# Mutating a minibinder against a bacterial DUF4258 protein

The target, a bacterial DUF4258 domain-containing protein: MKVVYGAHALDTLAERAIERAWVERTLLSPESVEPDPIHPDRMRAFRALPERDGRVLRVVYVPIPGGARVVTMFLDRGRRRKA

The starting binder, 94 residues long: MKRFRLEFEVPSLEIAKLVIKVLQQELIRAGLNAYEHGSEKISENKVRGYVLIEAEDDDDSEDVMENIRNLMDSMQYGADSKLGLVGKSVEEIN

The two are predicted to dock like this:
């Protein structure tokens, strides 16, 4: 799987202390994927991170042939599992 | 309850309504209550929108505000974004 980062995505990783490995794990093995409600060419992938106490990482990306171009990412409050 | 005011500016009422609709959905998924919203045309190419947000007393205010900021930033950034989203801020009001 090819994963491409633009300058904004790289800056966001550093700013938010998010590892590339977490992003790539989320893209390769997402717990859920859904379309972006505003930008029709983007998708959102979600996966809980054991490294962040089970907080869910959201990765916003554009599908490309053989991979993804990462737009942004953040720890998403709304994706914690409820009983 | 803890309460927050989110404000933003966009070029049109149509975009403001889209942003508010998406925010309402995202905030519900985050366990937050968007109990009031509105938008007002300020000038020909400037509309101010707002959302009033309610959270539980035991929620961490900075965590809530950071999540709101991240949601707004995710809507703004990207190669193909045409929202023109500016003037965004969030503050606690209680």
């Amino acid at each position: 799987m090819k994963v491409v980062y633009g300058a904004h995505a790289l800056d966001t990783l550093a700013e938010r202390a998010i590892e590339r490995a977490w992003v790539e794990r989320t893209l390769l093995s997402p717990e859920s994927v859904e379309p972006d409600p505003i930008h029709p060419d983007r998708m959102r992938a979600f996966r809980a991170l054991p490294e962040r106490d089970g907080r869910v990482l959201r990765v916003v990306y554009v599908p490309i042939p053989g991979g993804a171009r990462v737009v942004t990412m953040f720890l998403d409050r709304g994706r914690r599992r409820k009983a | 309850m803890k309460r927050f005011r989110l404000e933003f500016e966009v070029p049109s009422l149509e975009i403001a309504k889209l942003v508010i609709k998406v925010l309402q959905q995202e905030l519900i998924r985050a366990g937050l209550n968007a109990y009031e919203h509105g938008s007002e045309k300020i000038s020909e190419n400037k509309v101010r929108g707002y959302v009033l947000i309610e959270a539980e007393d035991d929620d961490d205010s900075e965590d809530v505000m950071e999540n709101i900021r991240n949601l707004m930033d995710s809507m703004q950034y990207g190669a193909d974004s045409k929202l023109g989203l500016v003037g965004k801020s969030v503050e606690e009001i209680n």

The target's site combined strands bearing Arg42, Arg44, Arg58 and Phe74, loops bearing Ile38 and Arg77, and helices bearing His8 and Arg16. The binder met it with two helices and nearby loops. All structures and binding effects here were computed, not measured. Each variant was compared with the parent sequence, meaning the best binder so far.

## The binder's helices and the loop after helix 2

With valine 22 to methionine and asparagine 70 to glutamine, predicted affinity declined. In helix 1, Val22 had rested against target Pro37 and Ile38; in helix 2, Asn70 had hydrogen-bonded to target Arg16. Either longer side chain might have fitted poorly, but the variant could not be placed reliably.

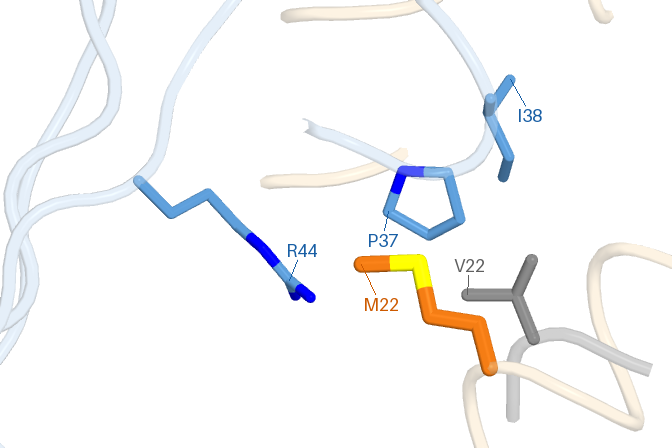
Valine 22 to methionine is shown near target Pro37, Ile38 and Arg44, with the old side chain gray, the new orange and the target blue. Each close-up shows one of several predicted models, with close polar atoms joined by dashes; the description keeps to bonds found in a majority of the models.

The variant combining asparagine 67 to arginine and serine 74 to glycine, both in helix 2, seemed a far weaker binder when modelled. Asn67 had lain against target Arg77, while Ser74 grazed target Phe74. No dependable pose emerged, though charge repulsion and a glycine-loosened helix were plausible causes.

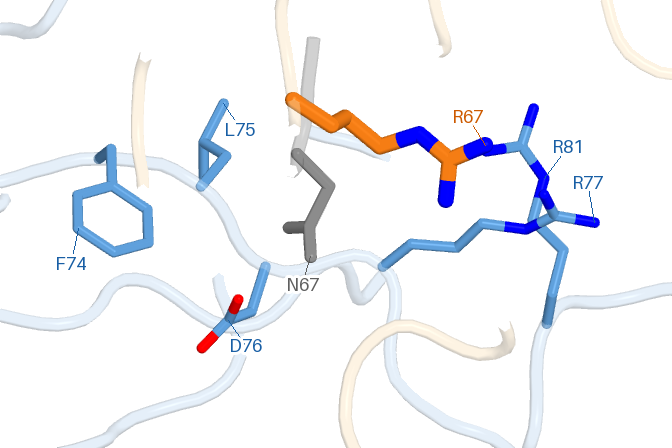
Asparagine 67 to arginine is shown near target Phe74, Asp76 and Arg77.

The tyrosine 77 to glycine variant was predicted to bind about as favorably as the parent sequence, which was retained. This loop position lost its packing on target His8 and its backbone hydrogen bond to target Arg42, while binder Ser74 settled against target Phe74. The ring appeared dispensable.

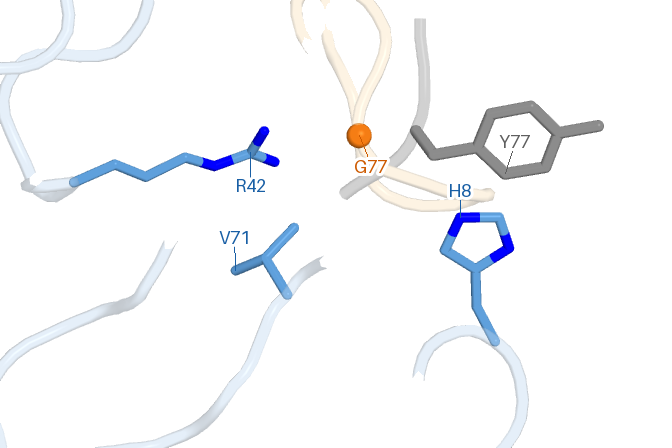
Tyrosine 77 to glycine is shown near target His8, Arg42 and Val71.

Once serine 74 to tyrosine and glycine 78 to tyrosine were introduced, predicted binding weakened. Both small residues had only brushed the target, near its Arg42. Two rings may have crowded the interface, but the resulting pose was uncertain.

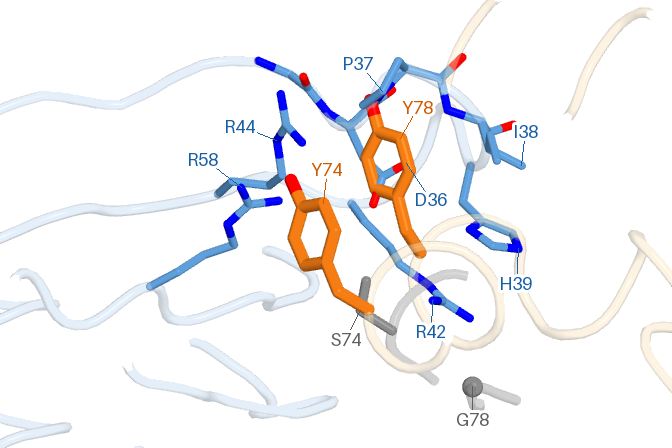
Serine 74 to tyrosine and glycine 78 to tyrosine are overlaid on the parent's pose near target Ile38, Arg42 and Arg44.

## Around target Phe74 and Ile38

The computed consequence of asparagine 67 to tyrosine was improved binding, and this variant became the parent sequence. Where asparagine had packed only on target Arg77, tyrosine also reached target Phe74 and Asp76. A broad ring can lie against both aromatic and arginine side chains, which probably outweighed a lost salt bridge between binder Asp63 and target Arg55.

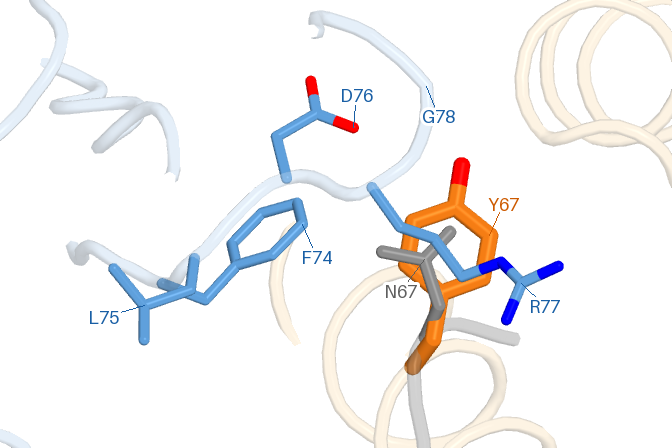
Asparagine 67 to tyrosine is shown near target Phe74, Asp76 and Arg77.

For asparagine 70 to lysine with leucine 71 to tyrosine, predicted affinity fell. Tyr71 packed on target Phe74, which leucine had only skimmed, but Lys70 replaced a hydrogen bond to target Arg16 with a nearby positive charge. Repulsion was a plausible cause, although neither mutation was tested alone.

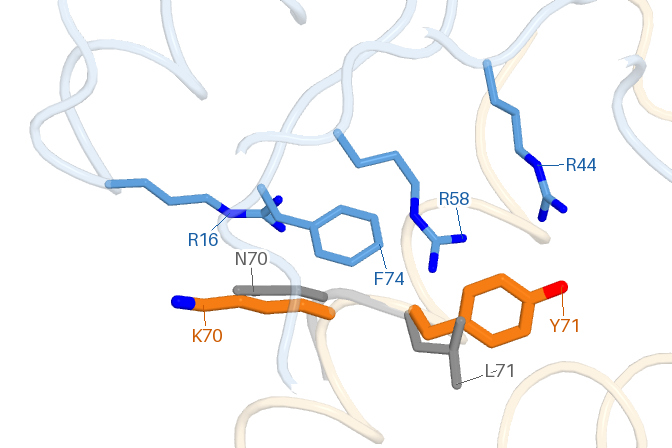
Asparagine 70 to lysine and leucine 71 to tyrosine are shown near target Arg16, Arg58 and Phe74.

Modelled with the target, the valine 22 to threonine variant seemed no different as a binder and was not adopted. Threonine kept the packing on target Ile38 but lost that on Pro37. Its valine-like branched shape apparently sufficed.

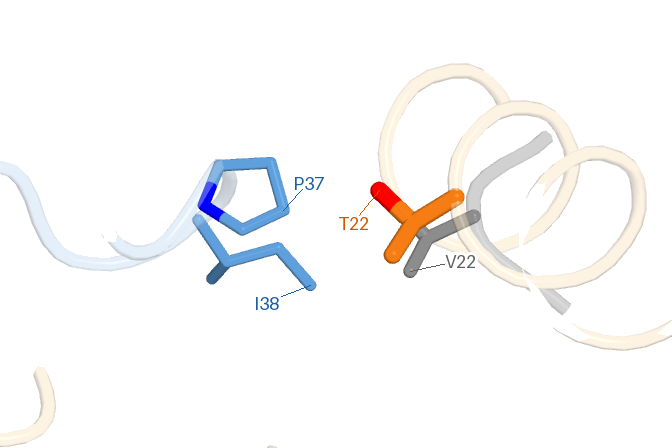
Valine 22 to threonine is shown near target Pro37 and Ile38.

The variant carrying tyrosine 67 to valine and tyrosine 77 to phenylalanine was predicted to bind far less favorably, with no trustworthy pose. Tyr77 had touched target His8 and Arg42, but its ring had earlier seemed dispensable. Suspicion therefore fell on valine, probably too short to span target Phe74 and Arg77.

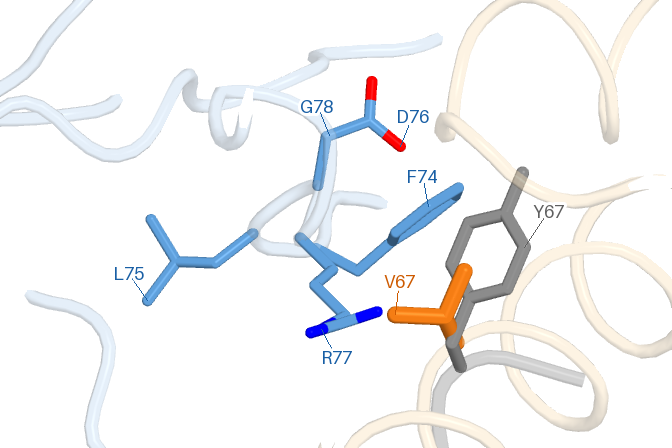
Tyrosine 67 to valine is shown near target Phe74, Asp76 and Arg77.

## The binder's loops and the end of helix 2

Adding glycine 31 to aspartate and tyrosine 77 to glycine tightened the modelled binding, and both were carried forward. Position 31, a loop site previously without steady contact, formed salt bridges with target Arg80 and Lys82. Gly77 again gave up the contacts with target His8 and Arg42. Its earlier neutrality pointed toward the added negative charge, although that test had used a different parent sequence.

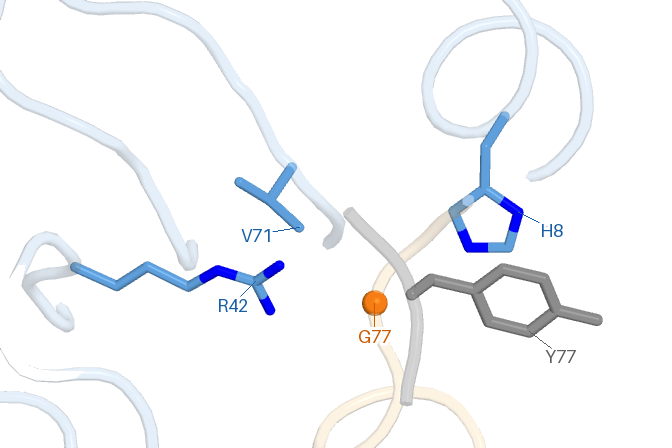
Tyrosine 77 to glycine is shown beside target His8, Arg42 and Val71.

For methionine 75 to isoleucine with alanine 79 to glycine, the predicted consequence was better binding, so both joined the parent sequence. Isoleucine packed on target Ile38 as methionine had, and position 79 still made no steady contact. Binder Gly77 regained a backbone hydrogen bond to target Arg42, suggesting a subtle loop adjustment that could not be assigned to either mutation.

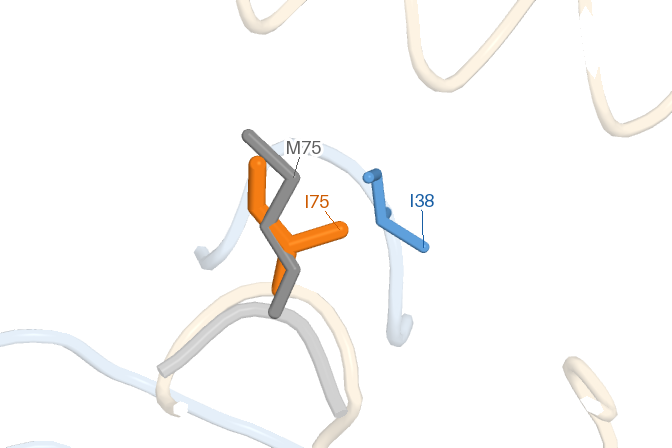
Methionine 75 to isoleucine is shown against target Ile38.

With isoleucine 75 to glutamine and glycine 77 to glutamine, predicted affinity dropped sharply. Both kept their contacts and added hydrogen bonds, to target His39 and His8 respectively. However, binder Asp73 lost its hydrogen bond to target Thr72, and binder Asp80 its salt bridge to target Arg42. Those losses, or a polar group against target Ile38, may have outweighed the gains.

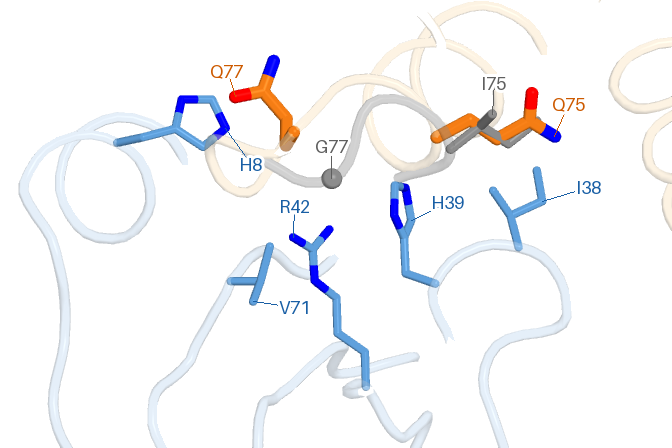
Isoleucine 75 to glutamine and glycine 77 to glutamine are shown near target His8, Ile38, His39 and Arg42.

With aspartate 31 to glycine and serine 74 to lysine, the modelled variant appeared a much weaker binder, and its placement was unreliable. By then Asp31 only grazed target Arg77, while Ser74 packed on target Phe74. Both mutations made the binder more positive, which probably suited this arginine-rich surface poorly.

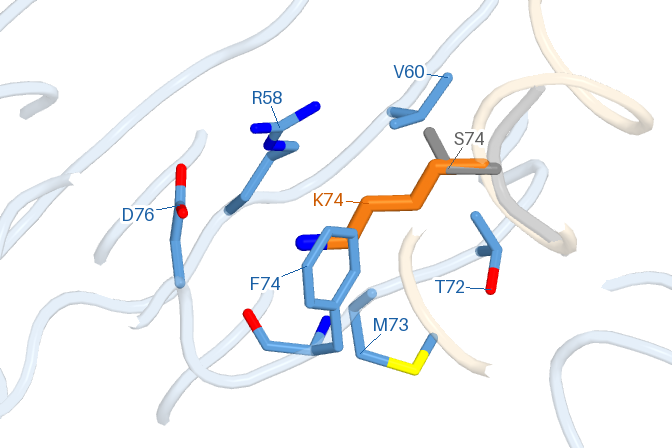
Serine 74 to lysine is overlaid on the parent's pose near target Arg58, Thr72 and Phe74.

The aspartate 80 to proline variant was predicted to bind less favorably than the parent sequence. Despite sitting near target Asp41, this loop aspartate had formed salt bridges with target Arg42 and Arg69. Proline made no steady contact, and binder Ser81 lost its hydrogen bond to target His39, so both charge and loop shape may have mattered.

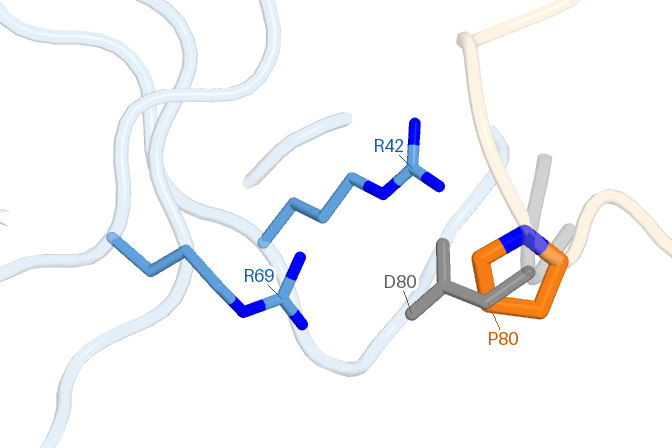
Aspartate 80 to proline is shown near target Arg42 and Arg69.

## Facing the target's arginines

Once glutamate 26 to leucine was introduced, the binder was predicted to be far weaker, and no clear pose was found. From helix 1, the glutamate had bridged target Arg44 and Arg58. Leucine could pair with neither charge, the likely reason for so large a loss.

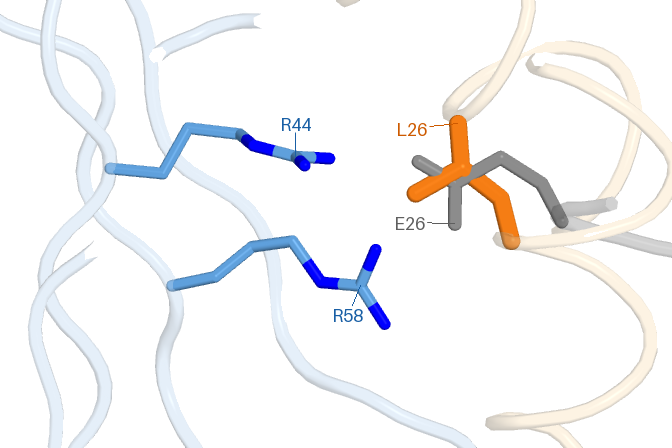
Glutamate 26 to leucine is shown near target Arg44 and Arg58.

The computed effect of arginine 29 to glutamate, also in helix 1, was poorer binding. Arginine had packed on target Gly78 despite the like charge of target Arg79. Glutamate hardly reached either and formed no salt bridge, suggesting that packing mattered more than charge here.

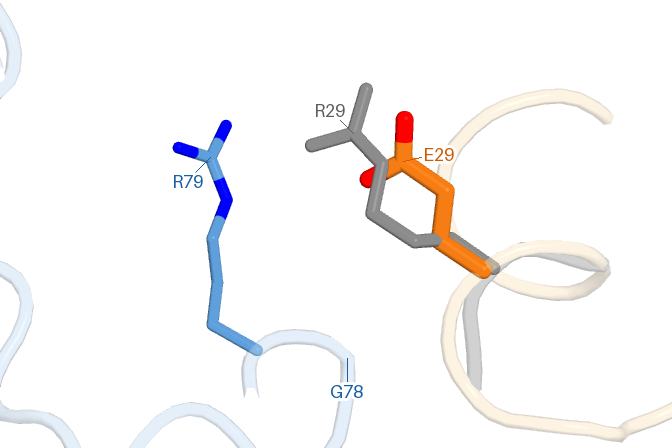
Arginine 29 to glutamate is shown near target Gly78 and Arg79.

With aspartate 59 to glutamine and glutamine 76 to tyrosine, predicted affinity declined. Loop position 59 traded its salt bridge to target Arg77 for a hydrogen bond, and binder Leu32 lost its packing on that arginine. Position 76, in helix 2, remained marginal near target His39. The looser hold on target Arg77 offered a possible explanation.

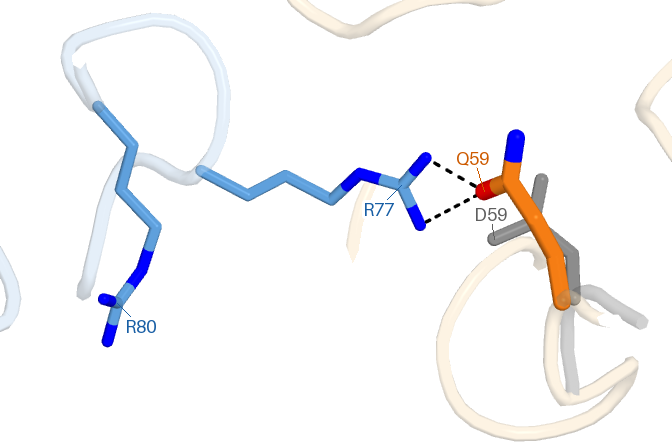
Aspartate 59 to glutamine is shown near target Arg77 and Arg80.

## What the target wants

The best design carried glycine 31 to aspartate, asparagine 67 to tyrosine, methionine 75 to isoleucine, tyrosine 77 to glycine and alanine 79 to glycine. It had a confidently modelled interface and was predicted to bind far better than the starting binder.

Its sequence: MKRFRLEFEVPSLEIAKLVIKVLQQELIRADLNAYEHGSEKISENKVRGYVLIEAEDDDDSEDVMEYIRNLMDSIQGGGDSKLGLVGKSVEEIN

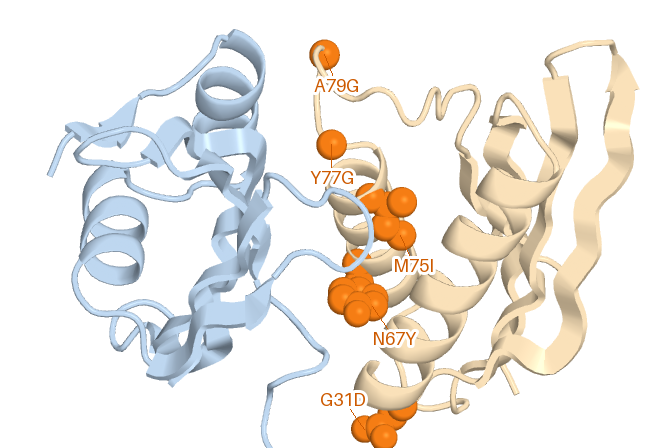
The final complex is shown with the target pale blue, the binder pale orange and mutated side chains as orange spheres.

The predictions favored acidic binder residues placed to reach target arginines: Glu26 for Arg44 and Arg58, Asp80 for Arg42 and Arg69, and, less directly tested, Asp59 for Arg77 and Asp73 for Arg16. Binder Asp31 belonged to an improved variant, though its salt bridges did not persist.

They also favored a tyrosine at binder position 67 across target Phe74 and Arg77, and compact or nonpolar side chains at 22 and 75 against target Ile38. The best design kept a neutral hydrogen-bonding residue at 70 and a small serine at 74, and needed no side chain at 77.

The clearest things to avoid were removing the acids at 26 or 80 and replacing Arg29 with an acid that found no partner. Added positive charge along helix 2 and bulk at 74 or 78 also looked unfavorable, although that evidence came only from paired mutations.